The target is a bacterial PIN domain-containing protein.

Target sequence: MAFLLDSNIIIYSYSSEYEYLRALIVDESCIVSEISRVEVLGYHKLKKEEEKYVKDVFKYAPIIVPDEDVFDRAIEIRKKYNLKLGDSLIAATASVHDLEIYTRNLGDFERVIGLKCFNPIH

Starting nanobody, numbered sequentially along the chain: EVQLVESGGGLVQPGGSLTLSCAASGFTFSLNTMAWYRQAPGKKRELVAGINRYGDIEYMDSVKGRFTISRDNAKNSVYLQMNSLRAEDTAVYYCATIQSRGYESRGRSDTLWGQGTLVTVSS

In silico complex, binder last:
Amino acid sequence: MAFLLDSNIIIYSYSSEYEYLRALIVDESCIVSEISRVEVLGYHKLKKEEEKYVKDVFKYAPIIVPDEDVFDRAIEIRKKYNLKLGDSLIAATASVHDLEIYTRNLGDFERVIGLKCFNPIH
Amino acid sequence: EVQLVESGGGLVQPGGSLTLSCAASGFTFSLNTMAWYRQAPGKKRELVAGINRYGDIEYMDSVKGRFTISRDNAKNSVYLQMNSLRAEDTAVYYCATIQSRGYESRGRSDTLWGQGTLVTVSS
């Protein structure tokens, strides 16, 4: 089953403490979003070596560009469940594309009815 | 052991009404999202309506205004009131509870299902 990475999982996978997450990133079922590319690569304190690593993740992983259906669903999710903008867009992407979300933040995403959530942290 | 037992299905004419019930046990009902899914022959199972622990409700577009989901935490039960039924509503209806998974529970299903109750809408 295909799964969508939350932005924070991508960030964690850089560190040696969470190196096991890199197996997820190279998995054939792994999908990322352009929303996550903006969130991660646009972070103002991103260090040079982290940036190099993250650019490779987004270069090789299958990536979804949000479309009008995703934005419409994100509007509904944000209004109904009071999620932050980025989380609403990630949840909407998973909803529209029938993907499981891999996230450490189960509490926010599991509120959205119908979403499948998995916390990959050991 | 989680058990979800649906009832209330049957044969009904177009424009008619049915109430589906689901009795739940084996988990803390009030803390879980409850949902109704349906599956027509040759189609994949689809979310019809859901209600989370906060009382937020979702409906699929084609049933909005016709179906009403509700829950009774004192009776560990979830209900689906179906009005203005159409032939396209014909399906097996499943009660479900949606569960988050983590690394330690990675082998568990994300959704636990009842056995289903058949709804047939026919002239």

All structures here are computed, so every effect on binding is a prediction rather than a measurement.

The first variant combines N52Y and D110Q. The binder's N52, in CDR2, hydrogen-bonds to the backbone of target R111 and rests against I113, while its D110, in CDR3, touches target K116 and lies near the like-charged E100. The pair is predicted to strongly destabilize the complex. No reliable binding pose emerges; tyrosine may be too bulky at 52, but either mutation could be responsible.

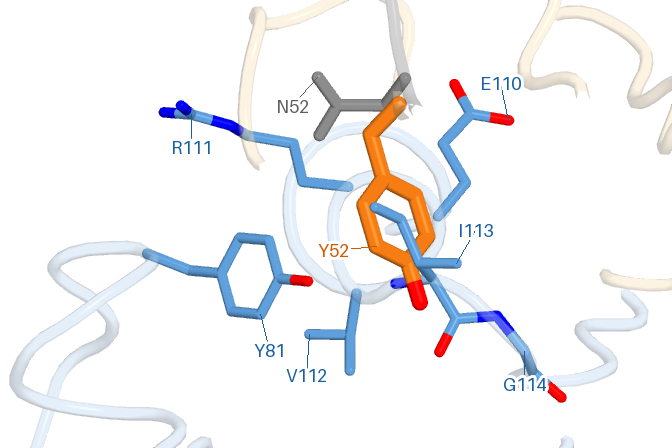
N52Y overlaid on the starting pose near target R111 and I113, with the old side chain gray, the new one orange and target residues blue. These views use one predicted model apiece and draw its polar contacts as dashes; only those that persist from model to model count as bonds in the text.

R101K and Y103R alter two CDR3 residues that pair with the target's backbone, R101 at C117 and N119, and Y103 at N119. R101 also forms a salt bridge with target E100 and contacts F118, while Y103 meets target H122. The predicted effect is strongly negative, and the binder's placement becomes uncertain. Keeping a positive charge at 101 is apparently not enough to carry this pair.

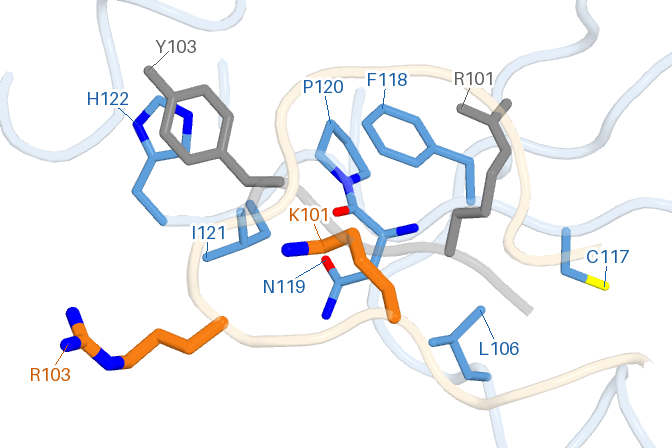
R101K and Y103R beside target residues C117 through H122.

In CDR2, D56I replaces an aspartate that touches target Y81 and forms a salt bridge with R111, and I57T changes a residue whose backbone hydrogen-bonds to target K80. Together they are predicted to be highly deleterious. Without a dependable pose, the cause stays open.

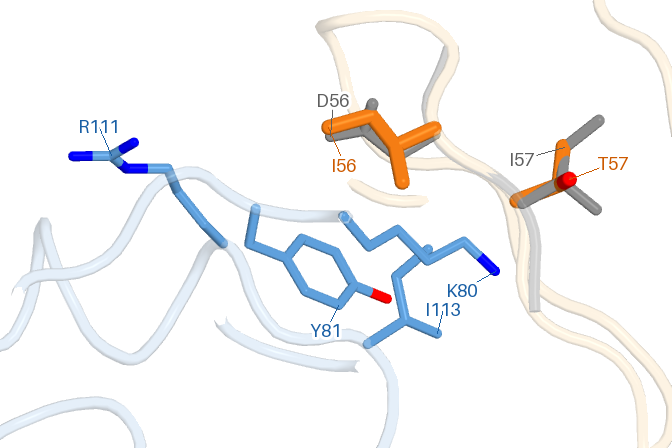
D56I and I57T with target K80, Y81 and R111.

Y103H shrinks the ring that meets target H122, and D110Y puts a ring in place of the acid near target E100 and K116. This variant is predicted to destabilize the complex, though less severely than the earlier ones. Its binding geometry is unresolved, but any relief of charge repulsion seems to be outweighed.

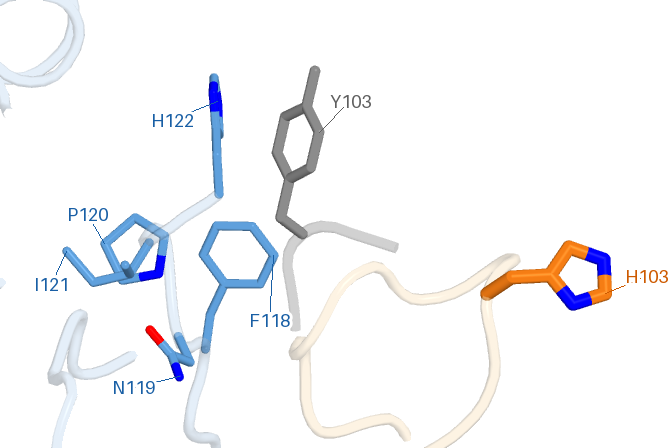
Y103H superimposed on the starting pose, near target N119 and H122.

Next come N52M and S100N. Binder N52 bonds to the backbone of target R111, and binder S100 hydrogen-bonds to target E110 while touching L106. The predicted effect is large and negative, with no trustworthy pose. Both originals are short and polar, so longer side chains may not fit their hydrogen-bonding sites.

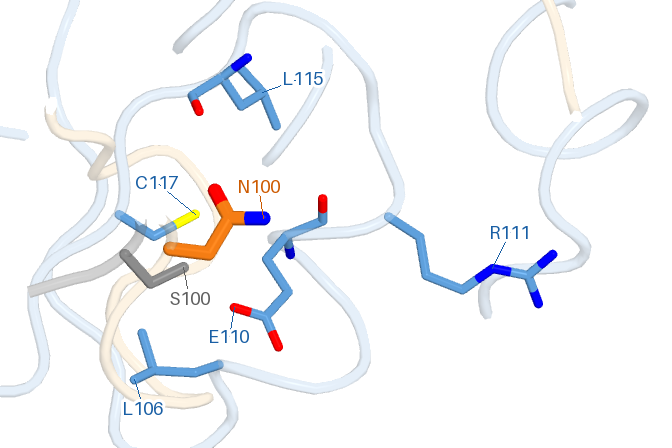
S100N placed on the starting pose beside target L106 and E110.

Y54E, on its own, swaps a CDR2 tyrosine lying against target R111 for an acid. It is predicted to be strongly deleterious, and the binder cannot be placed with confidence. Glutamate complements arginine in charge, but in this background that may not make up for the ring's broad contact.

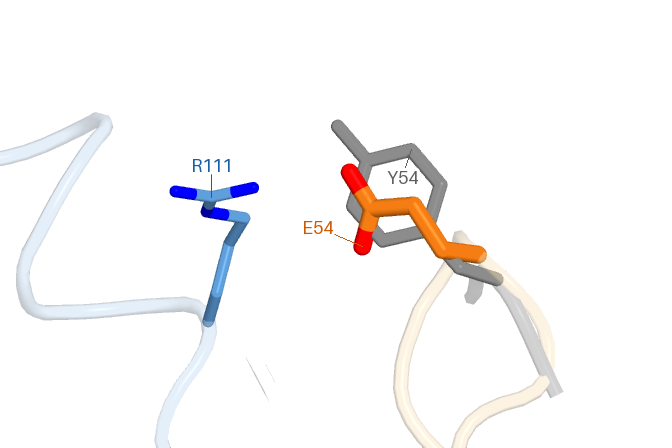
Y54E next to target R111.

R101N and R106G remove two CDR3 arginines that both contact target F118, with R101 also bridging to target E100. The pair is predicted to destabilize the complex severely. No clear pose results. Lost charge pairing, reduced packing and the added flexibility of glycine are all plausible causes.

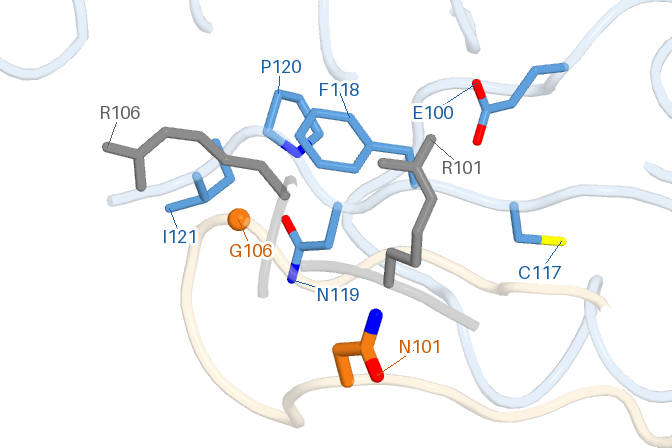
R101N and R106G overlaid on the starting pose, with target E100 and F118.

Still working from the starting design, the next variant joins T33Q with D56I. T33, in CDR1, sits against target I113, and binder D56 contacts target Y81 and R111. The predicted effect is strongly positive, and this becomes the running best.

Q33 hydrogen-bonds to the backbone of target G114, and I56 trades the salt bridge for packing against target K80 and Y81. Binder I98 gains contact with target G114 and K116, while binder N52 loses its contact with I113. Glutamine's longer reach probably gives access to the backbone, and isoleucine may suit the tyrosine ring and lysine's hydrocarbon stem. Neither mutation can take sole credit, especially since D56I fared poorly alongside I57T.

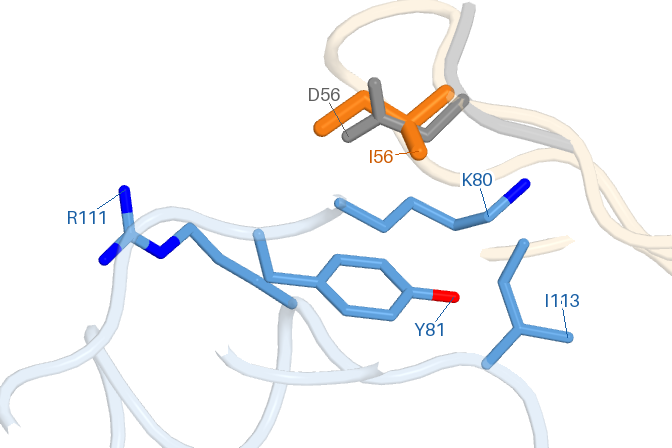
D56I among target K80, Y81 and R111.

With Q33 and I56 carried forward, I51W enlarges a CDR2 residue that only grazes target I113, and R106I replaces an arginine lying on target F118. The variant is predicted to be highly deleterious and yields no reliable pose. Tryptophan might distort CDR2, or isoleucine might fall short of F118.

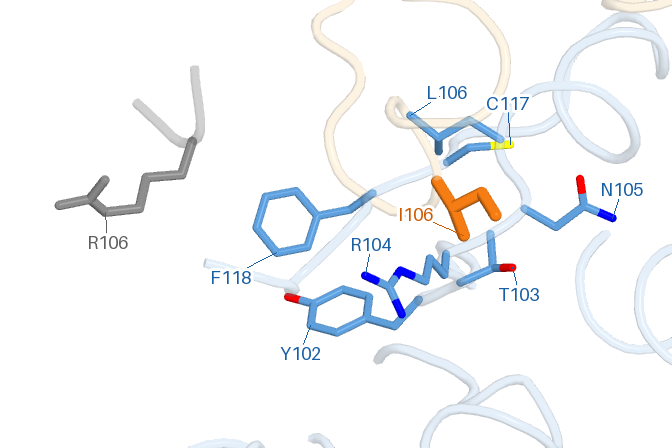
R106I laid onto the running best's pose, near target L106, C117 and F118.

I56L changes the branching of the side chain against target K80 and Y81, while R101P replaces the arginine engaging target E100 and C117 through N119. The predicted effect is strongly negative.

The binder shifts, with L56 keeping only target Y81 and P101 settling against target L106 and E110. Binder R108 picks up target E100 and F118, and binder S109 pairs with the C117 backbone, but the binder's I98, S100 and Y103 all lose contacts. Proline lacks a backbone NH and restricts loop shape, so it plausibly disrupts the original backbone pairing.

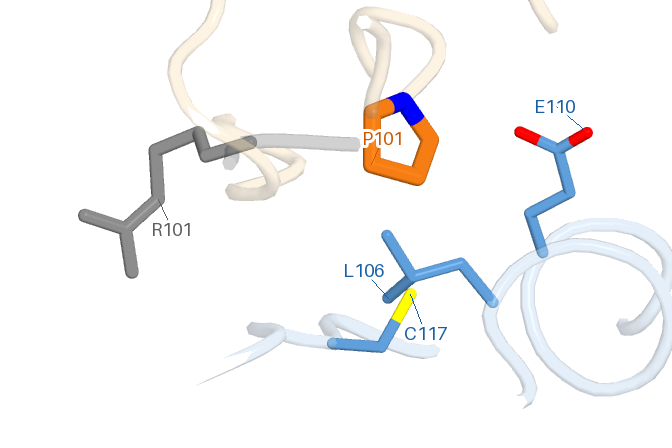
R101P with target L106, E110 and C117, the old binder overlaid on the new pose.

S100Y and Y103N replace the serine bonded to target E110 and the tyrosine that meets target N119 and H122. They are predicted to greatly destabilize the complex. Y100 touches target L106, E110 and C117 but lacks serine's hydrogen bond, and N103 makes no consistent contact. Binder R101 also loses its bonds to target E100 and C117. New salt bridges from binder R53 and R108 apparently cannot compensate for a disturbed CDR3.

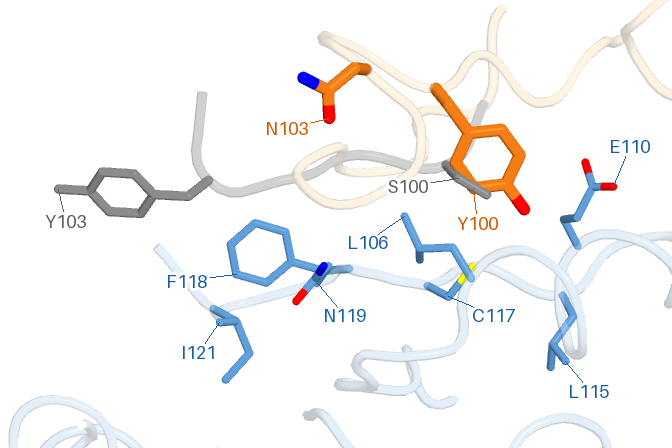
S100Y and Y103N with target L106, E110, C117 and N119.

G50I adds a side chain where the binder only brushes target I113, and I57L alters the residue whose backbone bonds to target K80. The combination is predicted to be strongly deleterious. The pose is uncertain, so crowding at position 50 is only a possibility.

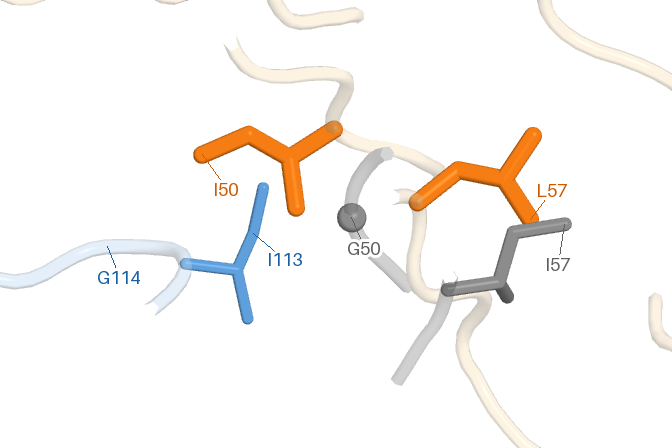
G50I and I57L near target I113 and G114.

Q33I replaces the glutamine bonded to the backbone of target G114, and R53I replaces a CDR2 arginine in marginal contact with target E110. Here the predicted effect is sharply negative, with no well-defined pose. Isoleucine side chains cannot form hydrogen bonds or salt bridges, which may make them a poor match for this polar patch.

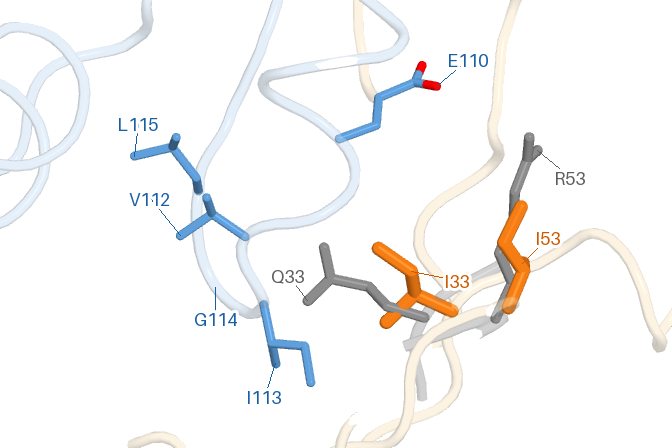
Q33I and R53I beside target E110, V112 and G114.

Y54E returns, now paired with T111I. Binder Y54 rests on target R111, while binder T111, in CDR3, scarcely reaches target K116. The variant is predicted to stabilize the complex, and both mutations join the running best.

E54 keeps the contact with target R111 and adds a salt bridge, and I111 lies against target K116. Binder Q33 gains a bond to the backbone of target V112 and N52 regains target I113, although binder D110 loses a salt bridge with K116. Why does Y54E fare differently now? Perhaps removing D56 has freed R111 for another acidic partner, or perhaps T111I supplies the gain.

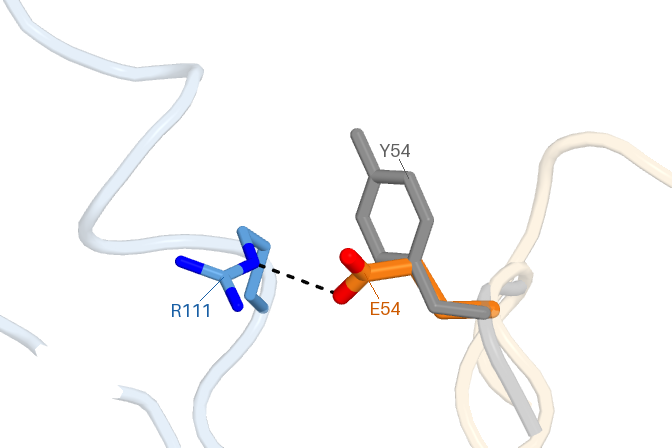
Y54E and target R111.

G102N adds a side chain to a CDR3 glycine that lightly touches target F118 and N119. It is predicted to be beneficial and is kept in the running best. N102 touches those residues just as lightly, and the only new interaction puts binder E58 near the like-charged target E76. The contacts do not explain the gain.

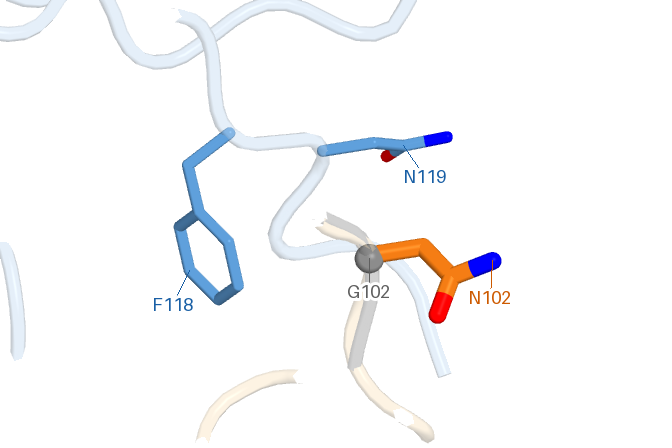
G102N alongside target F118 and N119.

G50R puts a long, charged side chain on the glycine that skims target I113. This is predicted to strongly destabilize the complex, and no credible pose is found. Both variants that enlarge position 50 fare badly, which suggests there is little room there.

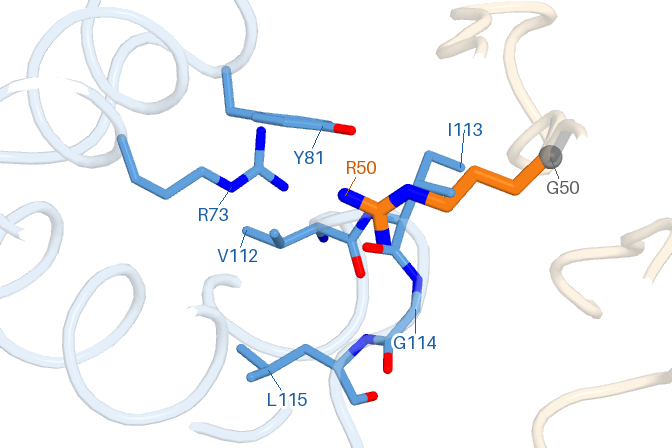
G50R superimposed on the running best's pose, near target R73, Y81 and I113.

The best design overall carries T33Q, Y54E, D56I, G102N and T111I. Its interface is modelled with confidence, and it is predicted to form a much more stable complex than the starting nanobody.

Final sequence: EVQLVESGGGLVQPGGSLTLSCAASGFTFSLNQMAWYRQAPGKKRELVAGINREGIIEYMDSVKGRFTISRDNAKNSVYLQMNSLRAEDTAVYYCATIQSRNYESRGRSDILWGQGTLVTVSS

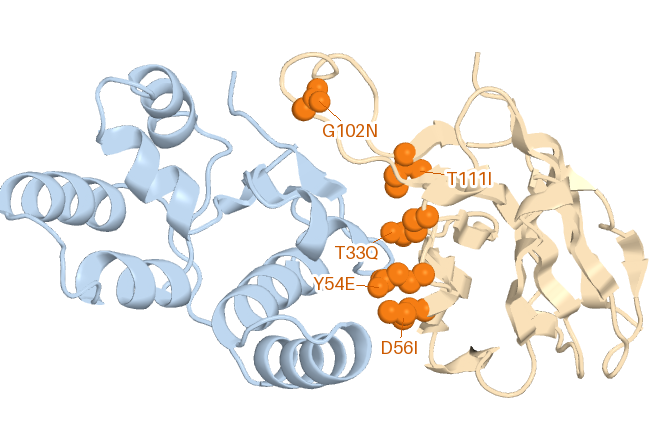
The whole final complex, with the target pale blue, the binder pale orange and the mutated side chains as orange spheres.

Against this target, the predictions favor a CDR3 that pairs with the backbone of C117 and N119. That loop does best with a small hydrogen-bonding serine at 100 for target E110, arginine at 101 for target E100 and F118, tyrosine at 103 for H122, and arginine at 106 for F118. Asparagine is preferred to glycine at 102, and isoleucine at 111 offers a nonpolar surface to target K116.

In the other loops, the predictions favor amides at 33 and 52 that reach the target backbone from E110 to G114, and isoleucine at 56 against target K80 and Y81. Binder R53 and E58 supply charge partners for target E110 and R73. Glutamate at 54 does the same for target R111, but is favored only in the company of Q33, I56 and I111.

The changes to avoid are bulk at binder positions 50 to 52 and 100, loss of the polar side chains at 33 and 53, and replacement of I57, R101, Y103 or R106. Most of these were tested in pairs, so the predicted preference at any single position remains tentative.